Q: What surface does this minibinder cover on its target, the bacterial phosphocarrier protein HPr?

A: A mostly helical patch, where hydrophobic side chains are flanked by serines and basic residues. All the structures and binding outcomes here are computed, with no experimental measurements behind them.

Q: The target sequence is: MIKTQIKIINKLGLHARASAKFVSTAARFQSHIDVTKDSQTVNGKSIMGVMMLAANKGSELTLEIDGPDEEAMNEALVQLINNYFGEGE

The starting binder, our first lead, is: SEAEEADAELLLQFLRQLAVFFARDGTDDEDEIQRRADKFVDDLEEDDGEEDKEFVKQAIFKYAGIEDEEAYEEDANEVLDLLYADMRERKRRR

The first step is F21K/E78D/L83Y. Binder Phe21 rests on HPr's His15 and Ala16, Glu78 meets its Ala20, Lys21 and Ser24, and Leu83 its Met48. How does this change affinity?

A: Probably lowers it greatly. No reliable bound structure emerges. The shorter Asp78 may miss its polar partners, but the three changes cannot be separated.

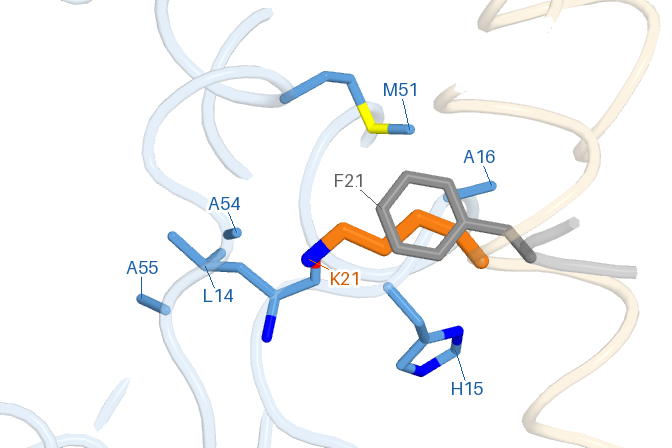
F21K, with the old side chain gray and the new orange, near target His15 and Ala16 in blue. The close-ups each come from a single predicted structure, whose polar contacts are dashed; some don't hold up in repeat predictions, and the text doesn't count them.

Q: Next is D25E/L82V/D86L. Binder Asp25 has no lasting contact, Leu82 sits against HPr's Ala20, Val23 and Ile47, and Asp86 hydrogen-bonds to its Ser46 and Met48 backbone. Does this favour binding or disfavour it?

A: Strongly disfavours it, by prediction. The placement is uncertain, but a leucine side chain cannot make Asp86's hydrogen bonds, and valine may underfill Leu82's space.

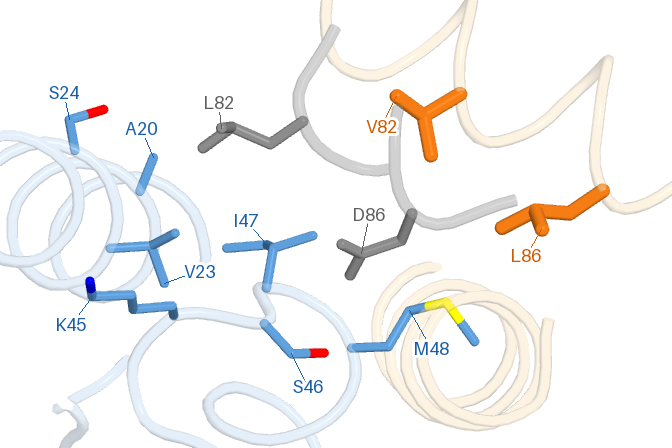
L82V/D86L overlaid on the earlier pose, near target Val23, Ser46 and Ile47.

Q: F21H/L82N/Y84L changes the same Phe21 and Leu82, plus binder Tyr84, which has no stable contact. Is that a stronger binder, a weaker one, or no change?

A: A much weaker one, as modelled, with no dependable pose. Polar asparagine plausibly suits the hydrophobic patch under Leu82 badly.

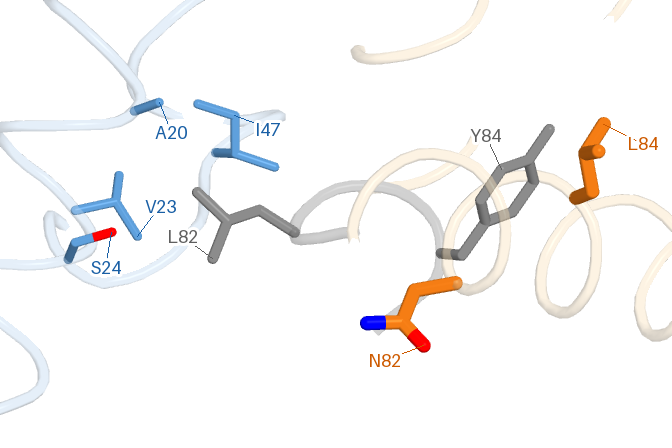
L82N/Y84L overlaid on the earlier pose, with target Ala20, Val23 and Ile47.

Q: In L18M/F21N, binder Leu18 only grazes HPr's Ala16 and Met51, while Phe21 covers its His15 and Ala16. Is this variant a poorer binder than the current lead?

A: Yes, it is predicted to be poorer. Its contacts are unresolved; asparagine may give up the ring's packing without enough in return.

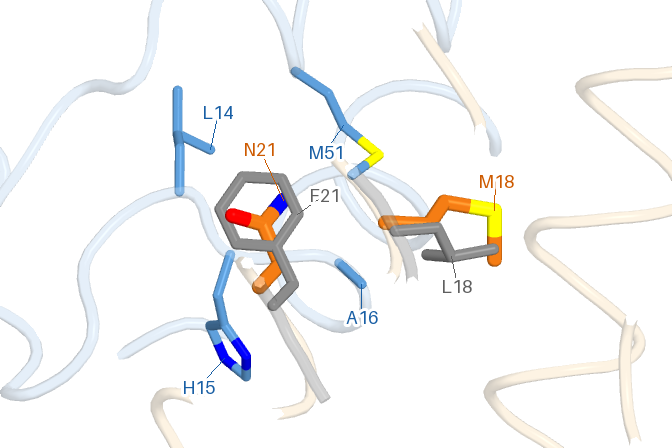
L18M/F21N near target His15, Ala16 and Met51.

Q: F14H/L18M changes Leu18 again, along with binder Phe14, which lies on HPr's Met48 and Met52. What happens to affinity?

A: It probably falls. There is no trustworthy pose, but the smaller, more polar histidine is likely a worse partner for two methionines.

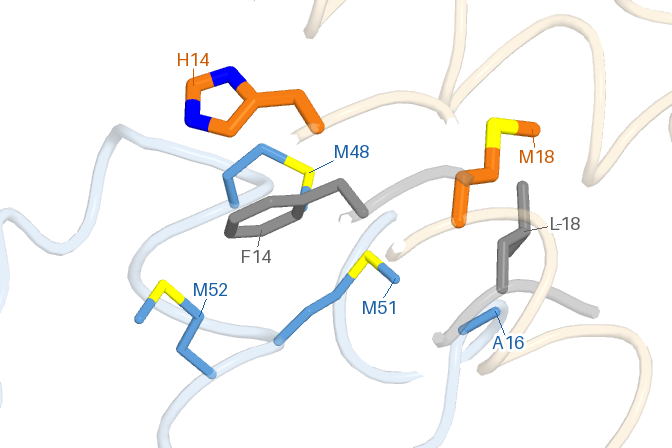
F14H/L18M near target Met48, Met51 and Met52.

Q: L18M/A23V/L82N alters the binder's marginal Leu18, its non-contacting Ala23, and Leu82 on the hydrophobic patch. Is binding favoured?

A: It is heavily disfavoured in the prediction, with no clear docking. L82N is again a suspect, though it is not isolated.

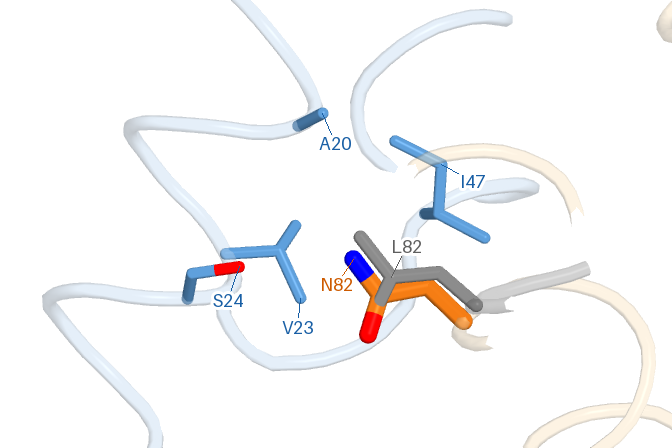
L82N beside target Ala20, Val23 and Ile47.

Q: For V79I/L83W, binder Val79 brushes HPr's Ala16 and Ala20, and Leu83 leans on its Met48. Stronger, weaker or unchanged?

A: Weaker, as computed. Both side chains grow and may crowd the interface, though no firm structure confirms that.

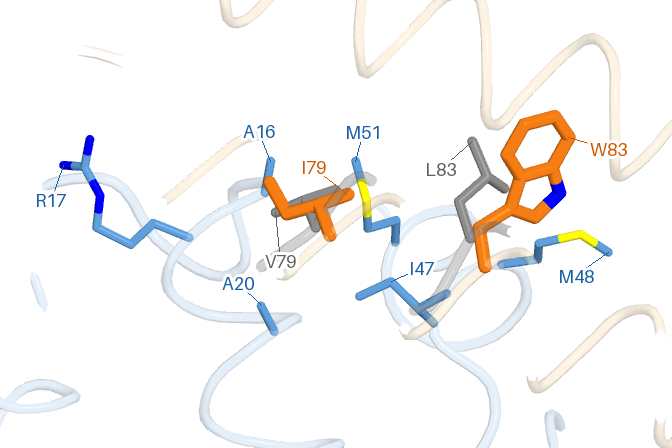
V79I/L83W near target Ala16, Ala20 and Met48.

Q: F14W/L82Y/D86W replaces the binder's ring on HPr's methionines, its leucine on the hydrophobic patch and its aspartate at HPr's Ser46. Is this a poorer binder?

A: Yes, far poorer by prediction, and it cannot be placed reliably. Three bulkier aromatics may not fit, and Asp86's carboxylate is gone.

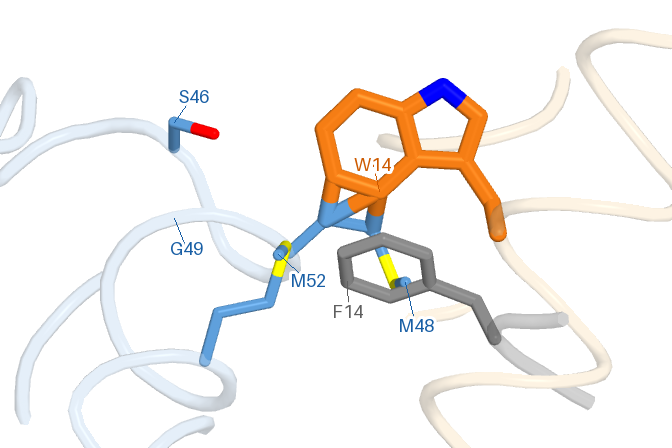
F14W beside target Met48 and Met52.

Q: Take L10V/D75Q/E78Q. Binder Leu10 touches HPr's Met48, while Asp75 and Glu78 form salt bridges with its Arg17 and Lys21. How does affinity respond?

A: It probably drops sharply. The new contacts are uncertain, but neutralising two acids should lessen attraction to HPr's basic residues.

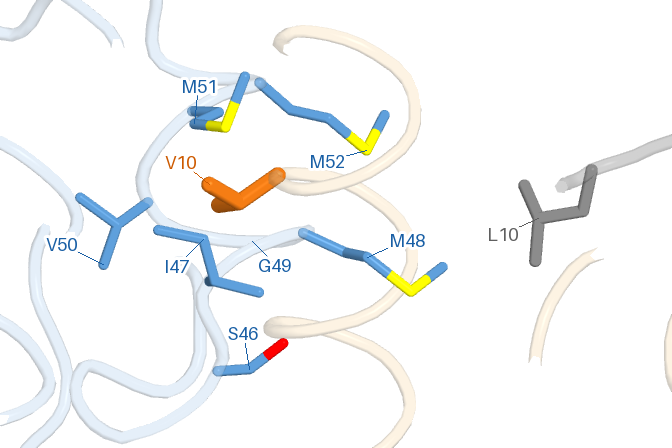
L10V overlaid on the earlier pose, near target Met48 and Met52.

Q: D75W/V79L/D86T changes the binder's partners for HPr's Arg17 and Ser46, plus the lightly touching Val79. Does it help binding or hurt it?

A: It is expected to hurt considerably. No convincing complex appears; removing two carboxylates that make polar contacts is a plausible cause.

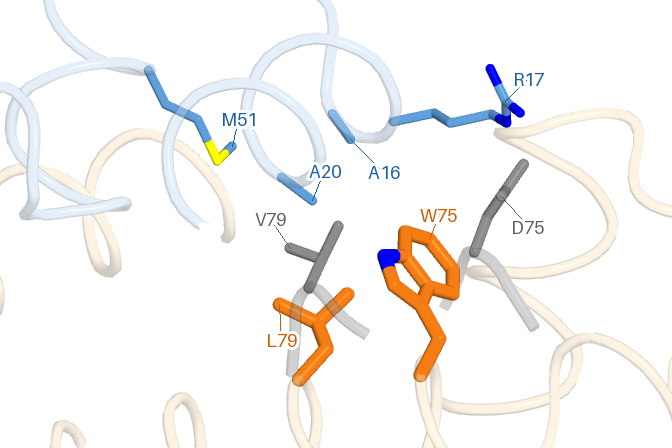
D75W/V79L overlaid on the earlier pose, near target Ala16, Arg17 and Ala20.

Q: In A23V/E45K/L82N, binder Ala23 and Glu45 lack steady contacts, and Leu82 covers the hydrophobic patch. Which bin: stronger, weaker or no change?

A: Weaker, in the prediction, again without a settled pose. Only L82N alters a contact residue, which adds to the suspicion against it.

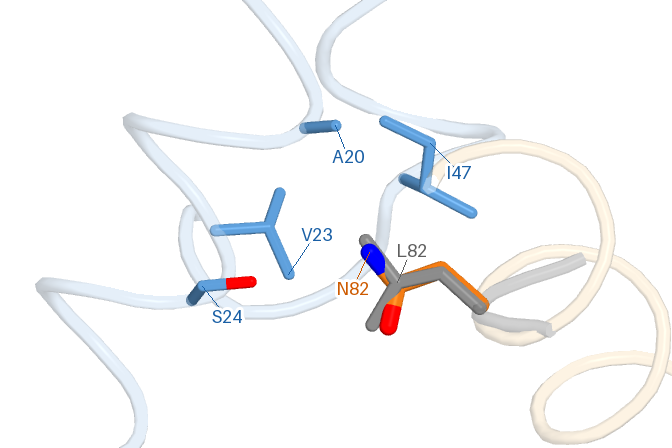
L82N near target Ala20, Val23, Ser24 and Ile47.

Q: D42K/I60L changes binder Asp42 in helix 2 and Ile60 in helix 3, neither in regular contact with HPr. Is this variant poorer than the current lead?

A: No, it is predicted to bind far better, and it becomes the current lead. Neither new residue holds a contact with HPr. Elsewhere, binder Arg90 gains a hydrogen bond to target Ser46, and Glu78 loses one to target Ser24. These contacts do not readily explain the gain; an effect on the binder's own fold is possible.

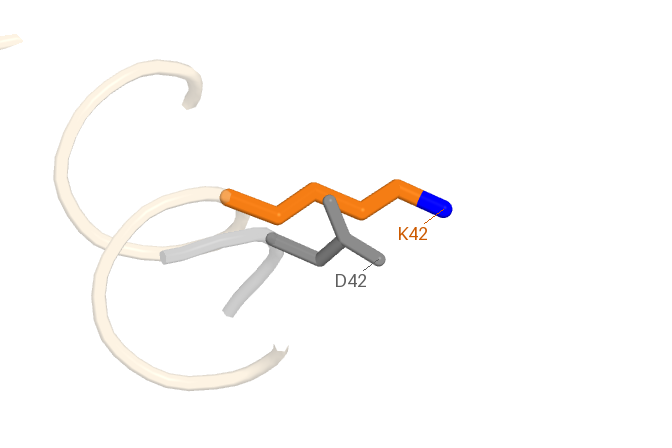
D42K, with no target residue close enough to draw.

Q: On that new lead comes E78M/D86S. Binder Glu78 now rests on HPr's Ala20, and Asp86 hydrogen-bonds to its Ser46 and the backbone of its Ile47 and Met48. How does affinity change?

A: It probably falls steeply. The pose is unreliable, but short, neutral serine seems unlikely to reproduce that hydrogen-bond network.

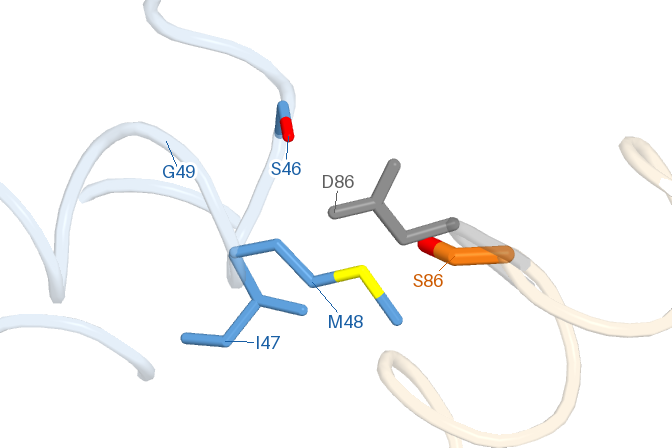
D86S beside target Ser46, Ile47 and Met48.

Q: With F21M/L83I, binder Phe21 starts out against HPr's His15, Ala16 and Arg17, and Leu83 against its Met48. Favoured or disfavoured?

A: Binding is modelled as disfavoured. Met21 keeps target Ala16 and Arg17 but loses His15, and Ile83 only skims target Ile47 and Met48. Binder Arg90 also lets go. The thinner packing seems to outweigh gains such as a salt bridge from binder Asp25 to target Arg17.

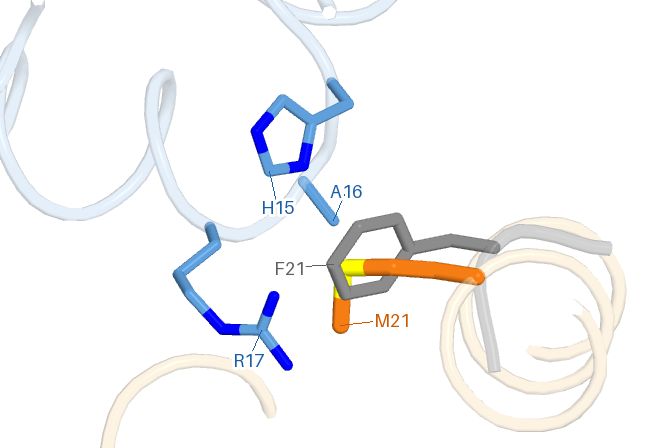
F21M beside target His15, Ala16 and Arg17.

Q: D75Q/E78M/R90W replaces the binder's acids at HPr's Arg17 and Ala20, and its arginine at HPr's Ser46 and Met48. Stronger, weaker or the same?

A: Much weaker, by prediction, with the bound arrangement unclear. Losing both a salt bridge and the arginine's hydrogen bond could account for it.

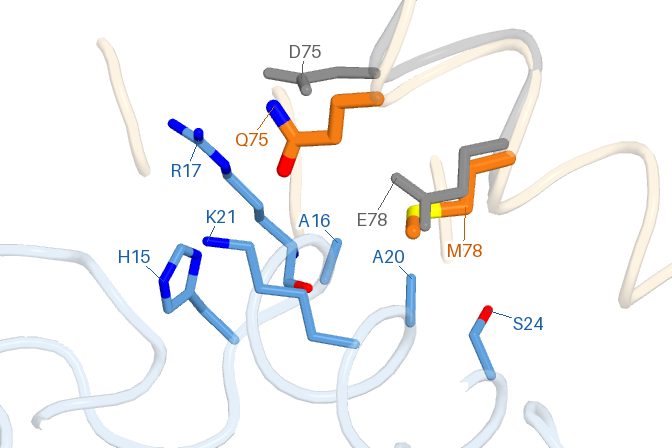
D75Q/E78M near target Arg17, Ala20 and Lys21.

Q: In D75L/V79F, binder Asp75 pairs with HPr's Arg17, and Val79 touches its Ala16. Is this a poorer binder than the current lead?

A: Yes, far poorer as computed. Leu75 still touches target Arg17 but cannot pair with its charge, and binder Arg90 loses its hydrogen bond. Phe79 reaches target Ala16, Ile47 and Met51, yet that extra packing apparently does not repay the polar losses.

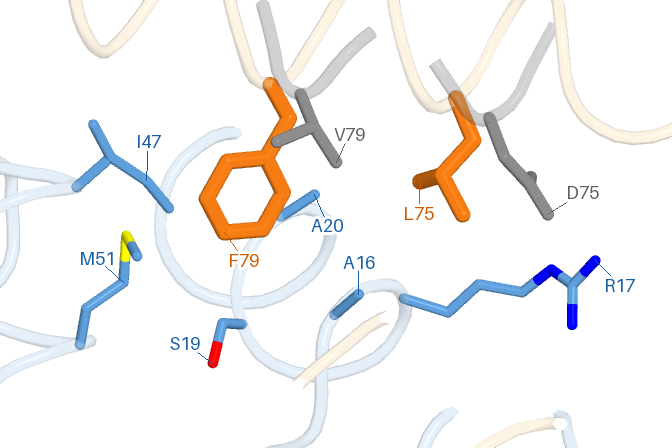
D75L/V79F near target Ala16, Arg17, Ile47 and Met51.

Q: For Q17P/E78L, binder Gln17 lies against HPr's Met51, and Glu78 against its Ala20. What does this do to affinity?

A: Probably lowers it a great deal. Both new residues keep those contacts, but binder Phe21 and Val79 slip off target Ala16. Proline lacks a backbone amide hydrogen and may distort helix 1, while leucine removes a charge near target Lys21.

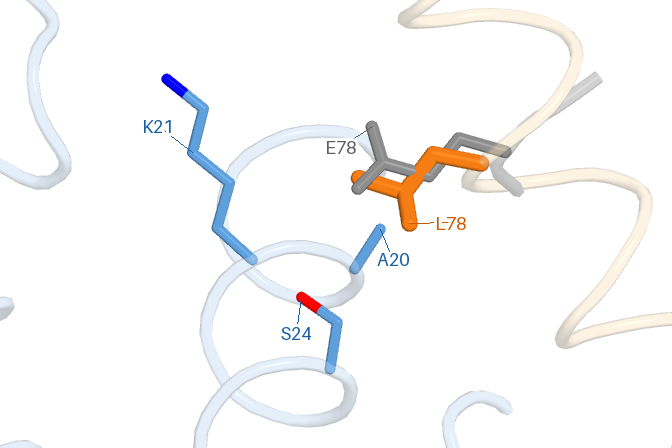
E78L beside target Ala20, Lys21 and Ser24.

Q: Consider L18M/F21D/G49A. Binder Leu18 grazes HPr's Ala16 and Met51, Phe21 covers its His15, Ala16 and Arg17, and Gly49, in a binder loop, has no stable contact. Does this favour binding or disfavour it?

A: Strongly favours it, by prediction, and all three changes join the current lead. Asp21 hydrogen-bonds to target His15 and the backbone of Ala16 and Arg17, and forms a salt bridge with Arg17. That arginine also gains packing from binder Phe22 and a bridge to Asp25, while losing its bridge to Asp75. Met18 hardly reaches HPr and Ala49 has no steady contact, so Asp21's network is the likeliest cause, though it is not isolated.

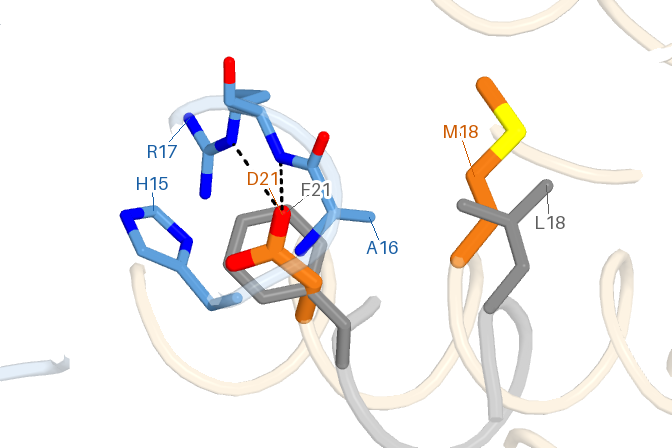
L18M/F21D near target His15, Ala16 and Arg17.

Q: In F22Q/L83I, binder Phe22 presses on HPr's Arg17, and Leu83 on its Ile47 and Met48. Stronger binder, weaker binder or no change?

A: A much weaker binder, as modelled, so the lead stands. No secure pose emerges. Glutamine may lose the ring's support for the arginine, and isoleucine, branched nearer the backbone, may again pack less well than leucine.

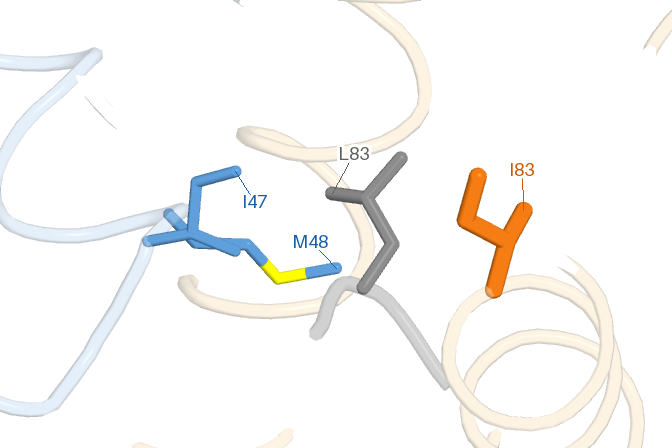
L83I overlaid on the earlier pose, beside target Ile47 and Met48.

Q: Which design ranks best overall?

A: The one carrying L18M/F21D/D42K/G49A/I60L, predicted to bind far better than the start. Its sequence is: SEAEEADAELLLQFLRQMAVDFARDGTDDEDEIQRRADKFVKDLEEDDAEEDKEFVKQALFKYAGIEDEEAYEEDANEVLDLLYADMRERKRRR

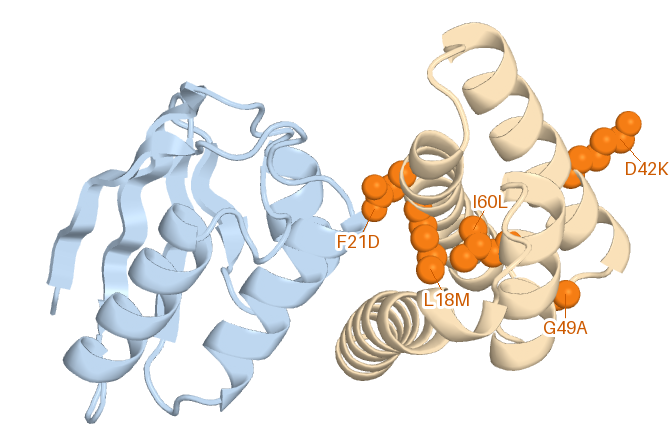
The whole final complex, with HPr pale blue, the binder pale orange and the side chains that differ from the start as orange spheres.

Q: What does this target want from a binder?

A: The predictions favour a hydrophobic centre edged with acids, presented by binder helices 1 and 4. In the centre, binder Phe14, Gln17, Leu83 and Met87 together cover HPr's Met48, Met51 and Met52, while Leu82 fits against its Ala20, Val23 and Ile47.

At the edges, binder Asp21 and Asp86 accept hydrogen bonds from HPr's backbone, beside its His15 and Ser46 respectively. Target Arg17 pairs with binder Asp21 and Asp25 and rests against Phe22 and Val79, while target Lys21 pairs with binder Asp75 and Glu78.

Most changes came in groups that leave individual blame uncertain. Still, the predictions favour keeping acids at binder positions 75, 78 and 86, leucines at 82 and 83, phenylalanines at 14 and 22, and a small valine at 79. At 21 they favour aspartate, whereas variants carrying lysine, histidine, asparagine or methionine all fall behind. They argue against proline within helix 1, and against trading polar contacts for hydrophobic bulk.